The target, an OB domain-containing protein from the DPANN group, poses a problem of mixed chemistry. Its site combines hydrophobic side chains on β-strands with polar and charged ones, several in acidic loops. A nanobody must cover the greasy surface without stranding polar groups. All structures and changes in binding here are computed, with none measured.

Target: MEEDVGEKQKMIRRAPAVSVRVKDIKENFGRVSFTGTIITKNPEISSIIVDDEAAKILVLINDEASFSALKEGQYVRTFGKVMGTGDEIEIIADFVQDFSKIDRELYKKVFY

Starting nanobody: EVQLVESGGGLVQAGGSLRLSCVASGIKSLSSSMAWYRQPPGNERDWVATITIISIKYADSVKGRFTVSRDNAKNTLYLQMNSLEPEDTATYYCWDYRRQIWGQGTLVTVSS

A model of the two together, with the target as the first chain:
Amino acid sequence: MEEDVGEKQKMIRRAPAVSVRVKDIKENFGRVSFTGTIITKNPEISSIIVDDEAAKILVLINDEASFSALKEGQYVRTFGKVMGTGDEIEIIADFVQDFSKIDRELYKKVFY
Amino acid sequence: EVQLVESGGGLVQAGGSLRLSCVASGIKSLSSSMAWYRQPPGNERDWVATITIISIKYADSVKGRFTVSRDNAKNTLYLQMNSLEPEDTATYYCWDYRRQIWGQGTLVTVSS
């Protein structure tokens, strides 16, 4: 199975995002989704750290407008591509959605 | 425990070069996103450069003179500093974005 990040950007080959907990993300997962709180914004590299209470992960956000709209403390759902190796993985975001107003009881029934 | 230790600082004449090292210990591999910062005497800590999975970015004041690199086998981040100026005098720190930790710093003094 081929793991070739970023080399085929002209083609629409996006696999469906797998809903996961941050601690379970591994380098060969492709695209994932996960929820958590933004605990840090790093403006020099347009990145955030998302904490799902069990683990933290750095998320790189290429779209400047999307990055600027995010706030520390915001609860979000992140969709993105897993990058990196071993224990040092990071996410390149496709989207980051505000999840602060989601029905937590319904969400728990579907994903927890 | 994870620790970052910078070294390679010292006294150098203007126009000279130095290479700084930041060695990470207590982990299997260097984080994918790392930075160099510096704190001039009596001033606040300034961003110098960042390396991520997808990019290397530099502050305007150091572009073309400083180069970030890494050696994953040695868990070491490097900062090659060329064409040094007295304004580059500072304590230089490495920063781990994922773990949110600073190194202890290494002093660089550039004499005119």

Numbering is sequential along each chain rather than by an antibody scheme. Substitutions are in the binder, and each mutant is compared with its parent, the best design so far.

## Mutant 1

Problem: Would R98P, in CDR3, strengthen the predicted grip on the target?

Solution: Yes, and this mutant becomes the parent. Arg98 forms a salt bridge with target Glu88 and a hydrogen bond to the target's Asp87 backbone. Pro98 instead rests against target Leu58 and Glu90. Nonpolar contact and a stiffer loop may outweigh the lost polar bonds.

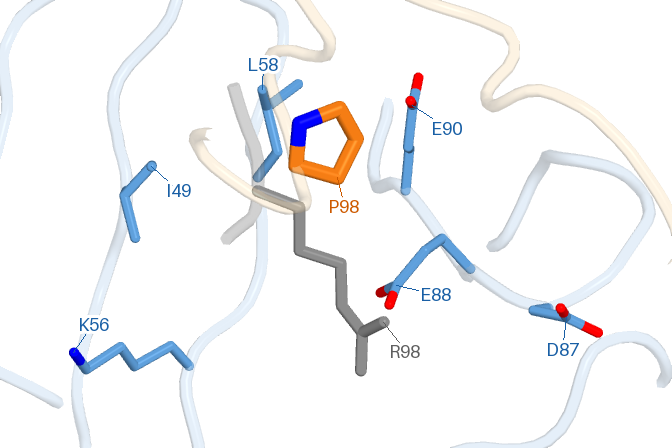
R98P near target Leu58, Asp87, Glu88 and Glu90, with the old side chain gray, the new one orange and target residues blue. In every panel, a dashed line is a polar contact in that particular model; the text follows the consensus of the predictions, so the two can differ.

## Mutant 2

Problem: True or false: Y97W, in CDR3, changes predicted binding very little.

Solution: False; it deteriorates sharply. Tyr97 lies against target Asn42, Ile45 and Leu58, whereas the tryptophan mutant cannot be placed reliably. The larger ring system may not fit.

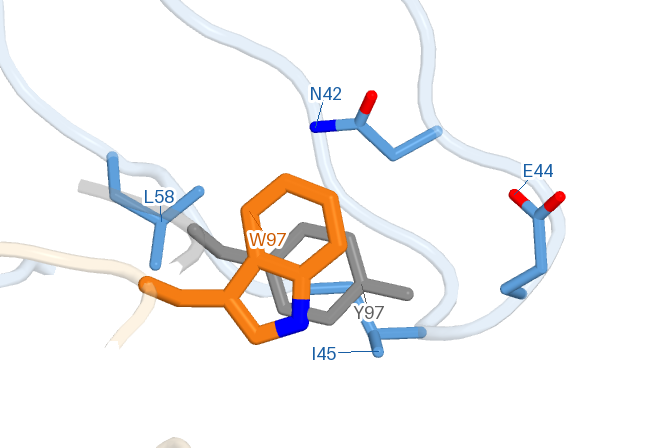
Y97W with target Asn42, Ile45 and Leu58.

## Mutant 3

Problem: Is the interaction likely to be reinforced by S31K, in CDR1?

Solution: No, it is likely undermined. Ser31 only grazes target Glu88 and Glu90. Lys31 leans on Glu88 without forming a salt bridge, and although contacts appear elsewhere, binder Pro98 leaves target Leu58. A nearby acid does not guarantee a charge pair.

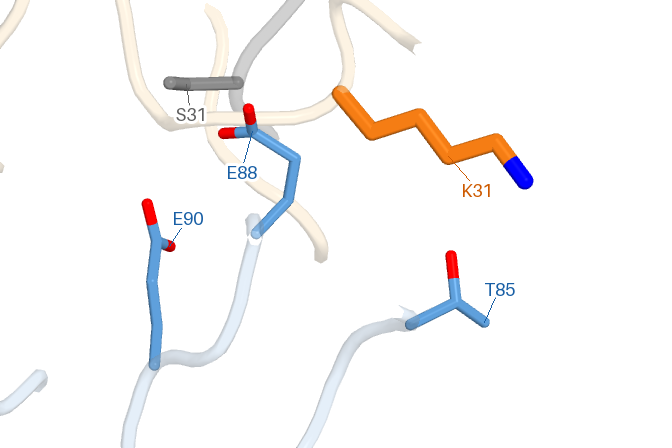
S31K with target Glu88 and Glu90.

## Mutant 4

Problem: Would skipping K28N (CDR1) paired with I54T (CDR2) mean missing a better binder?

Solution: No, predicted binding declines steeply. Lys28 brushes target Asp87, while Asn28 has no lasting contact. Ile54 covers target Leu60 and Ile92, but the smaller, more polar Thr54 reaches only Ile92. Either substitution could be responsible.

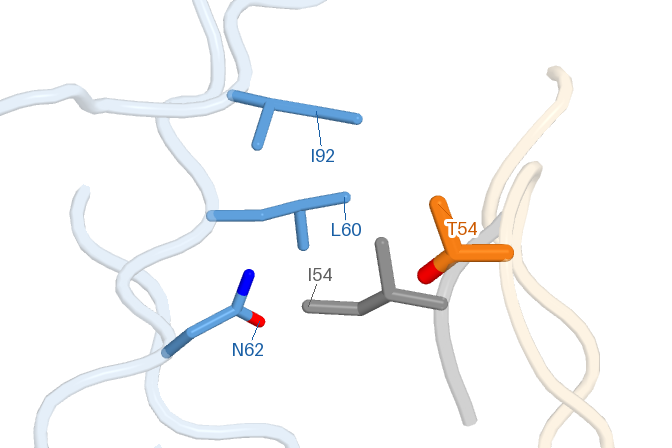
I54T with target Leu60 and Ile92.

## Mutant 5

Problem: Would Y97M tighten the modelled grip?

Solution: No, it weakens it greatly. Met97 keeps tyrosine's contacts with target Ile45 and Leu58 but loses Asn42, and binder Ser33 loses its backbone hydrogen bond to target Glu90. A flexible chain seems a poor replacement for a flat ring.

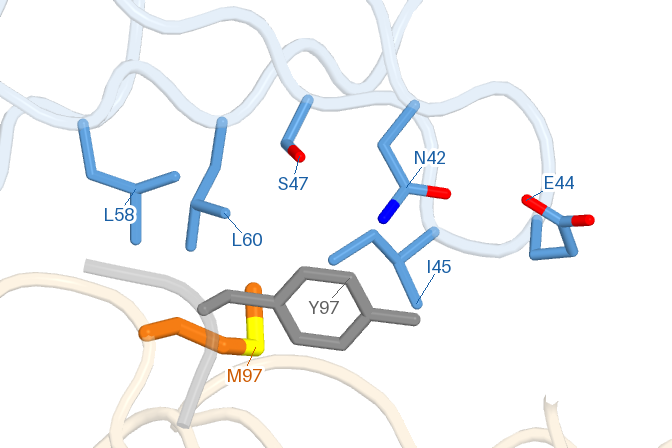
Y97M with target Asn42, Ile45 and Leu58.

## Mutant 6

Problem: True or false: L30H, in CDR1, leaves predicted binding nearly unchanged.

Solution: False; it falls a long way. Leu30 has no consistent target contact, and His30 merely skims target Glu88. The contacts do not explain the loss, though leucine may support the loop's shape.

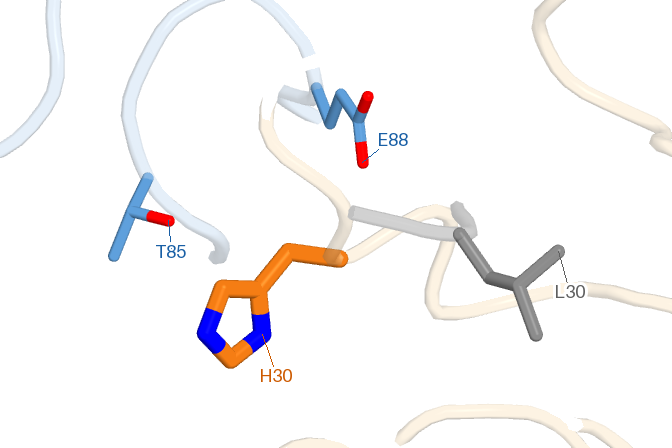
L30H near target Thr85 and Glu88, with the old binder laid onto the new pose.

## Mutant 7

Problem: Is S29R, in CDR1, likely to reinforce the interaction?

Solution: No, it is expected to weaken. Ser29 lightly touches target Thr85 and Asp87. Arg29 lies against target Glu88 without a salt bridge, while binder Ile54 slips off target Ile92. The added charge apparently earns too little to compensate.

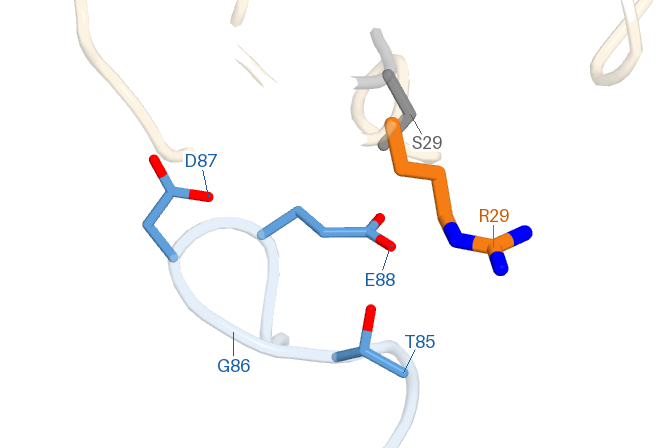
S29R with target Thr85, Asp87 and Glu88.

## Mutant 8

Problem: Would leaving out Y97F mean overlooking a better binder?

Solution: No, it is predicted to bind about the same, so the parent stays. Phe97 retains target Asn42 and Ile45 and trades Leu58 for Glu44, although binder Ile54 loses its packing. In this parent, the six-membered ring appears to matter more than the hydroxyl.

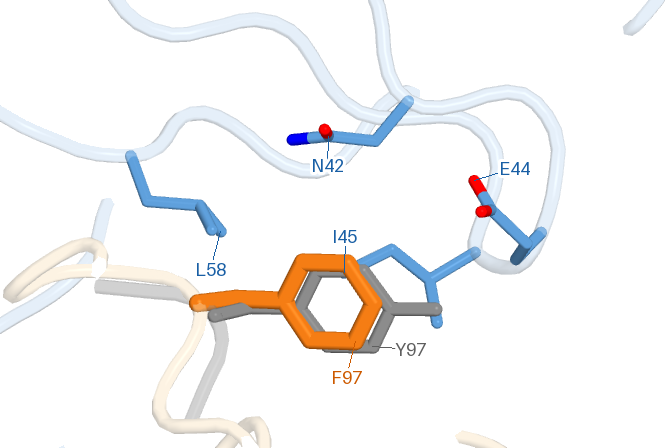
Y97F with target Asn42, Glu44, Ile45 and Leu58.

## Mutant 9

Problem: Would Y97L give a stronger predicted hold?

Solution: No, a weaker one. Like methionine, Leu97 contacts target Ile45 and Leu58 but misses Asn42, and binder Thr52 again leaves target Ile45. Hydrophobicity alone seems insufficient here.

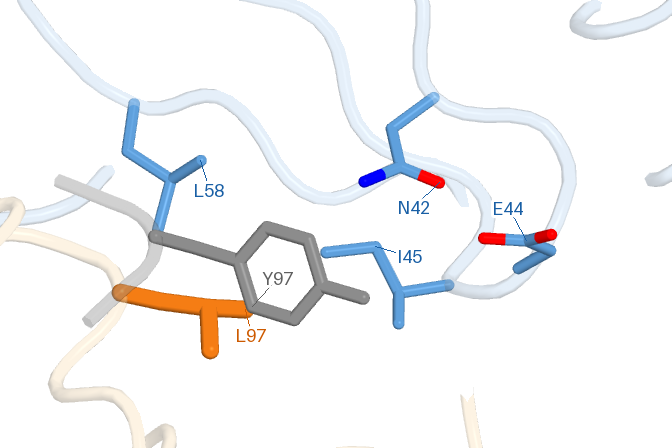
Y97L with target Asn42, Ile45 and Leu58.

## Mutant 10

Problem: True or false: Q100E, in CDR3, makes little difference to computed binding.

Solution: False; binding improves, and Q100E joins R98P in the parent. Gln100 rests on target Ile49. Glu100 keeps that contact and adds a hydrogen bond to target Thr40 and a salt bridge with target Lys56. It plausibly supplies the right charge without changing the side chain's reach.

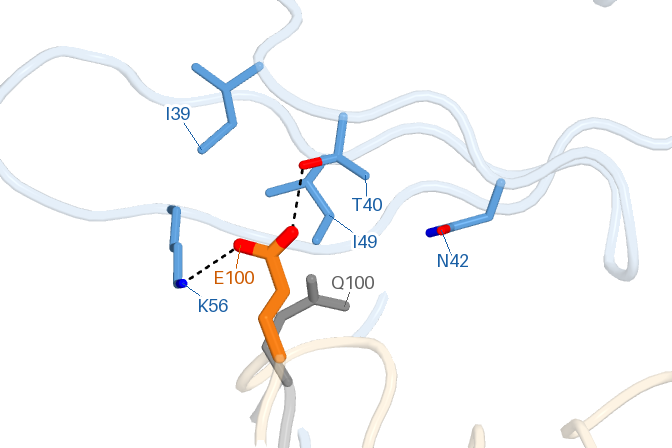
Q100E with target Thr40, Ile49 and Lys56.

## Mutant 11

Problem: Is the interaction likely to benefit from T52A, in CDR2?

Solution: No, it is predicted to suffer badly. Thr52 nestles against target Ile45 and Leu60, but with alanine no dependable binding arrangement emerges. Trimming the branched side chain may leave a gap over this hydrophobic patch.

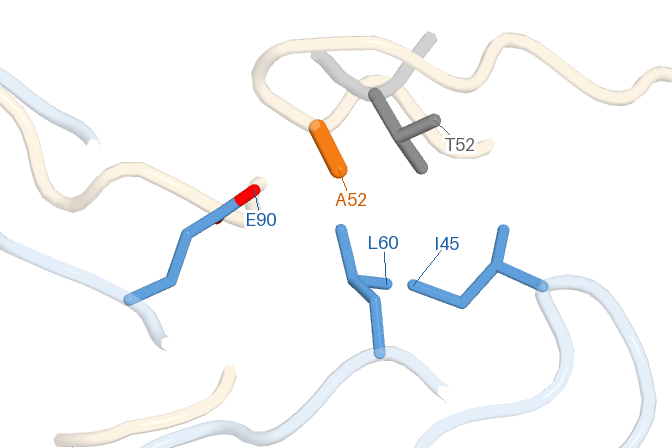
T52A with target Ile45 and Leu60.

## Mutant 12

Problem: Would passing over S33L, in CDR1, forfeit a better binder?

Solution: No, predicted binding drops heavily. Ser33 touches target Leu58 and hydrogen-bonds to target Glu90 through both backbone and side chain. The leucine mutant's placement is uncertain. Leucine lacks the hydroxyl and probably crowds this spot.

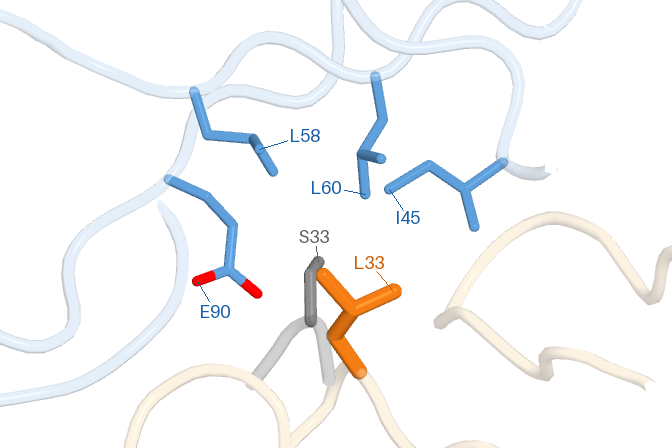
S33L with target Leu58 and Glu90.

## Mutant 13

Problem: Would E100N firm up the predicted grip?

Solution: No, it loosens it severely. Glu100 engages target Thr40, Ile49 and Lys56, while the asparagine mutant has no trustworthy modelled position. Asparagine is both neutral and shorter, so charge and reach may each contribute.

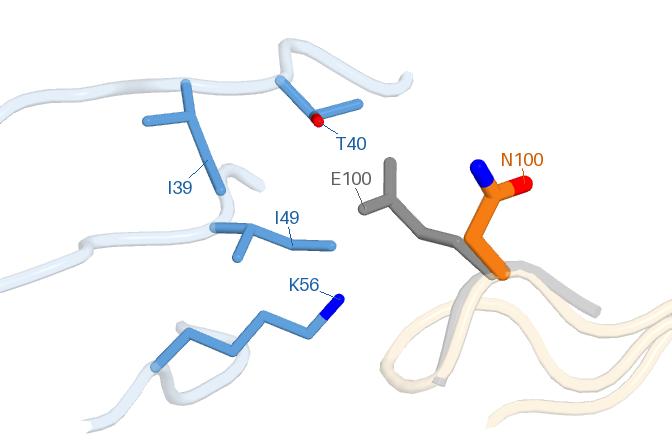
E100N with target Thr40, Ile49 and Lys56, the mutant laid onto the earlier design's pose.

## Mutant 14

Problem: True or false: I54Q scarcely alters predicted binding.

Solution: False; it worsens greatly. Gln54 still touches target Leu60 and Ile92, as isoleucine does, and even hydrogen-bonds to target Asn62, though binder Ser32 loses its backbone bond to target Glu90. Placing an amide against hydrophobic residues probably costs more than the new bond returns.

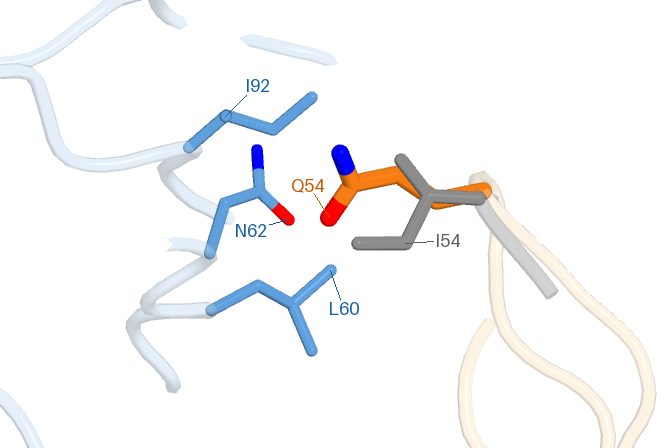
I54Q with target Leu60, Asn62 and Ile92.

## Mutant 15

Problem: Is L30F likely to reinforce the interaction?

Solution: No, it is likely weakened. In this parent, Leu30 makes only glancing contact with target Glu88, as does Phe30, so contacts offer no explanation. As with histidine, a ring may disturb CDR1 itself.

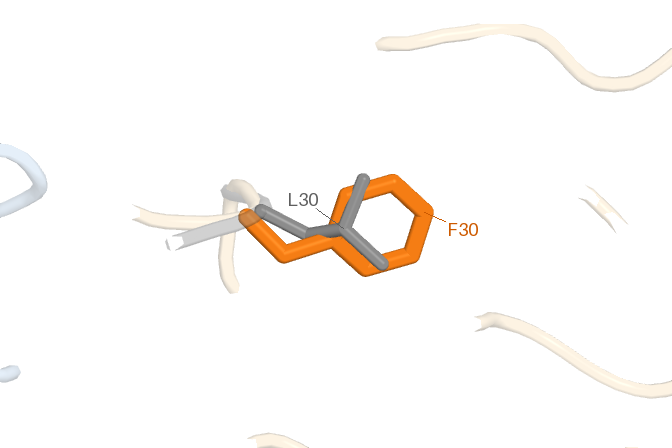
L30F, with no target residue close enough to be drawn.

## Mutant 16

Problem: Would dropping R99K, in CDR3, mean missing a better binder?

Solution: Yes, it is predicted to bind better and is carried forward. Arg99 pairs with target Glu88 in the starting design, but in this parent it just brushes target Lys56 and Asp87. Lys99 restores the salt bridge, and binder Ser29 gains a hydrogen bond to the same glutamate. Since the charge is unchanged, geometry probably makes the difference.

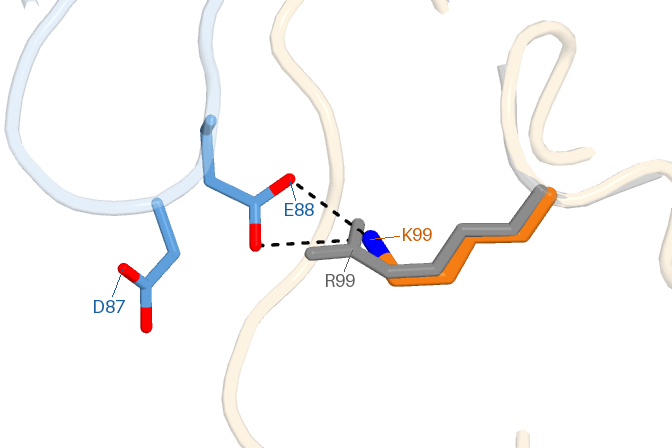
R99K with target Asp87 and Glu88.

## Mutant 17

Problem: Would T50I and I54L, both in CDR2, strengthen the predicted grip?

Solution: Yes, and both are kept. Thr50 contacts target Ile45, and the larger Ile50 also reaches target Glu44. Leu54 covers target Leu60 and Ile92, like isoleucine before it. Binder Lys57 and Tyr97 gain hydrogen bonds to target Glu44, while binder Thr52 leaves target Leu60. Fuller packing may explain the gain, but neither substitution is tested alone.

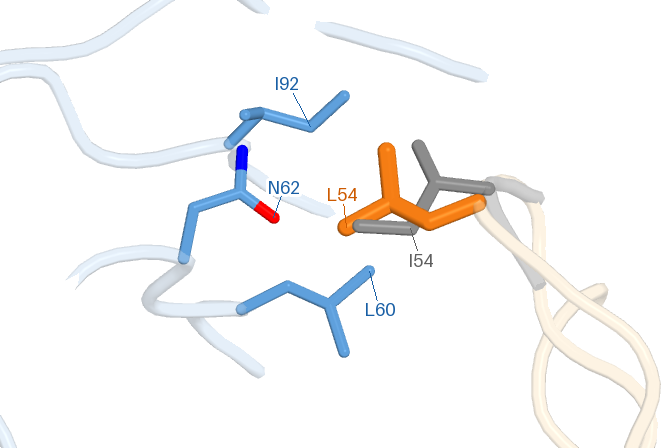
I54L with target Leu60, Asn62 and Ile92.

## What the target wants

The best design carries T50I, I54L, R98P, R99K and Q100E. It is predicted to bind far better than the starting nanobody, with a confidently modelled interface.

Final nanobody: EVQLVESGGGLVQAGGSLRLSCVASGIKSLSSSMAWYRQPPGNERDWVAIITILSIKYADSVKGRFTVSRDNAKNTLYLQMNSLEPEDTATYYCWDYPKEIWGQGTLVTVSS

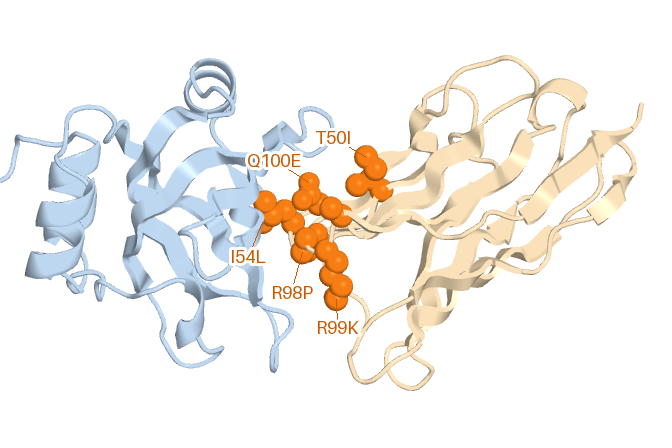
The final complex, with the target pale blue, the binder pale orange and side chains that differ from the start as orange spheres.

The predictions favor close-fitting cover for the target's Ile45, Leu58, Leu60 and Ile92. On the binder, that means tyrosine or phenylalanine at 97, proline at 98, threonine rather than alanine at 52, and an aliphatic side chain at 54, with Ile50 and Leu54 supported as a pair.

Around this patch they favor well-placed polar partners: binder Ser33 for target Glu90, binder Lys99 for target Glu88, and binder Glu100 for target Thr40 and Lys56.

They argue against tryptophan or nonaromatic residues at binder position 97, bulk at 33, polar groups at 54 and a short neutral side chain at 100. Positive charges added at 29 or 31 also fare worse despite the nearby acids, and binder Leu30 is better left alone than swapped for a ring, however little it touches the target.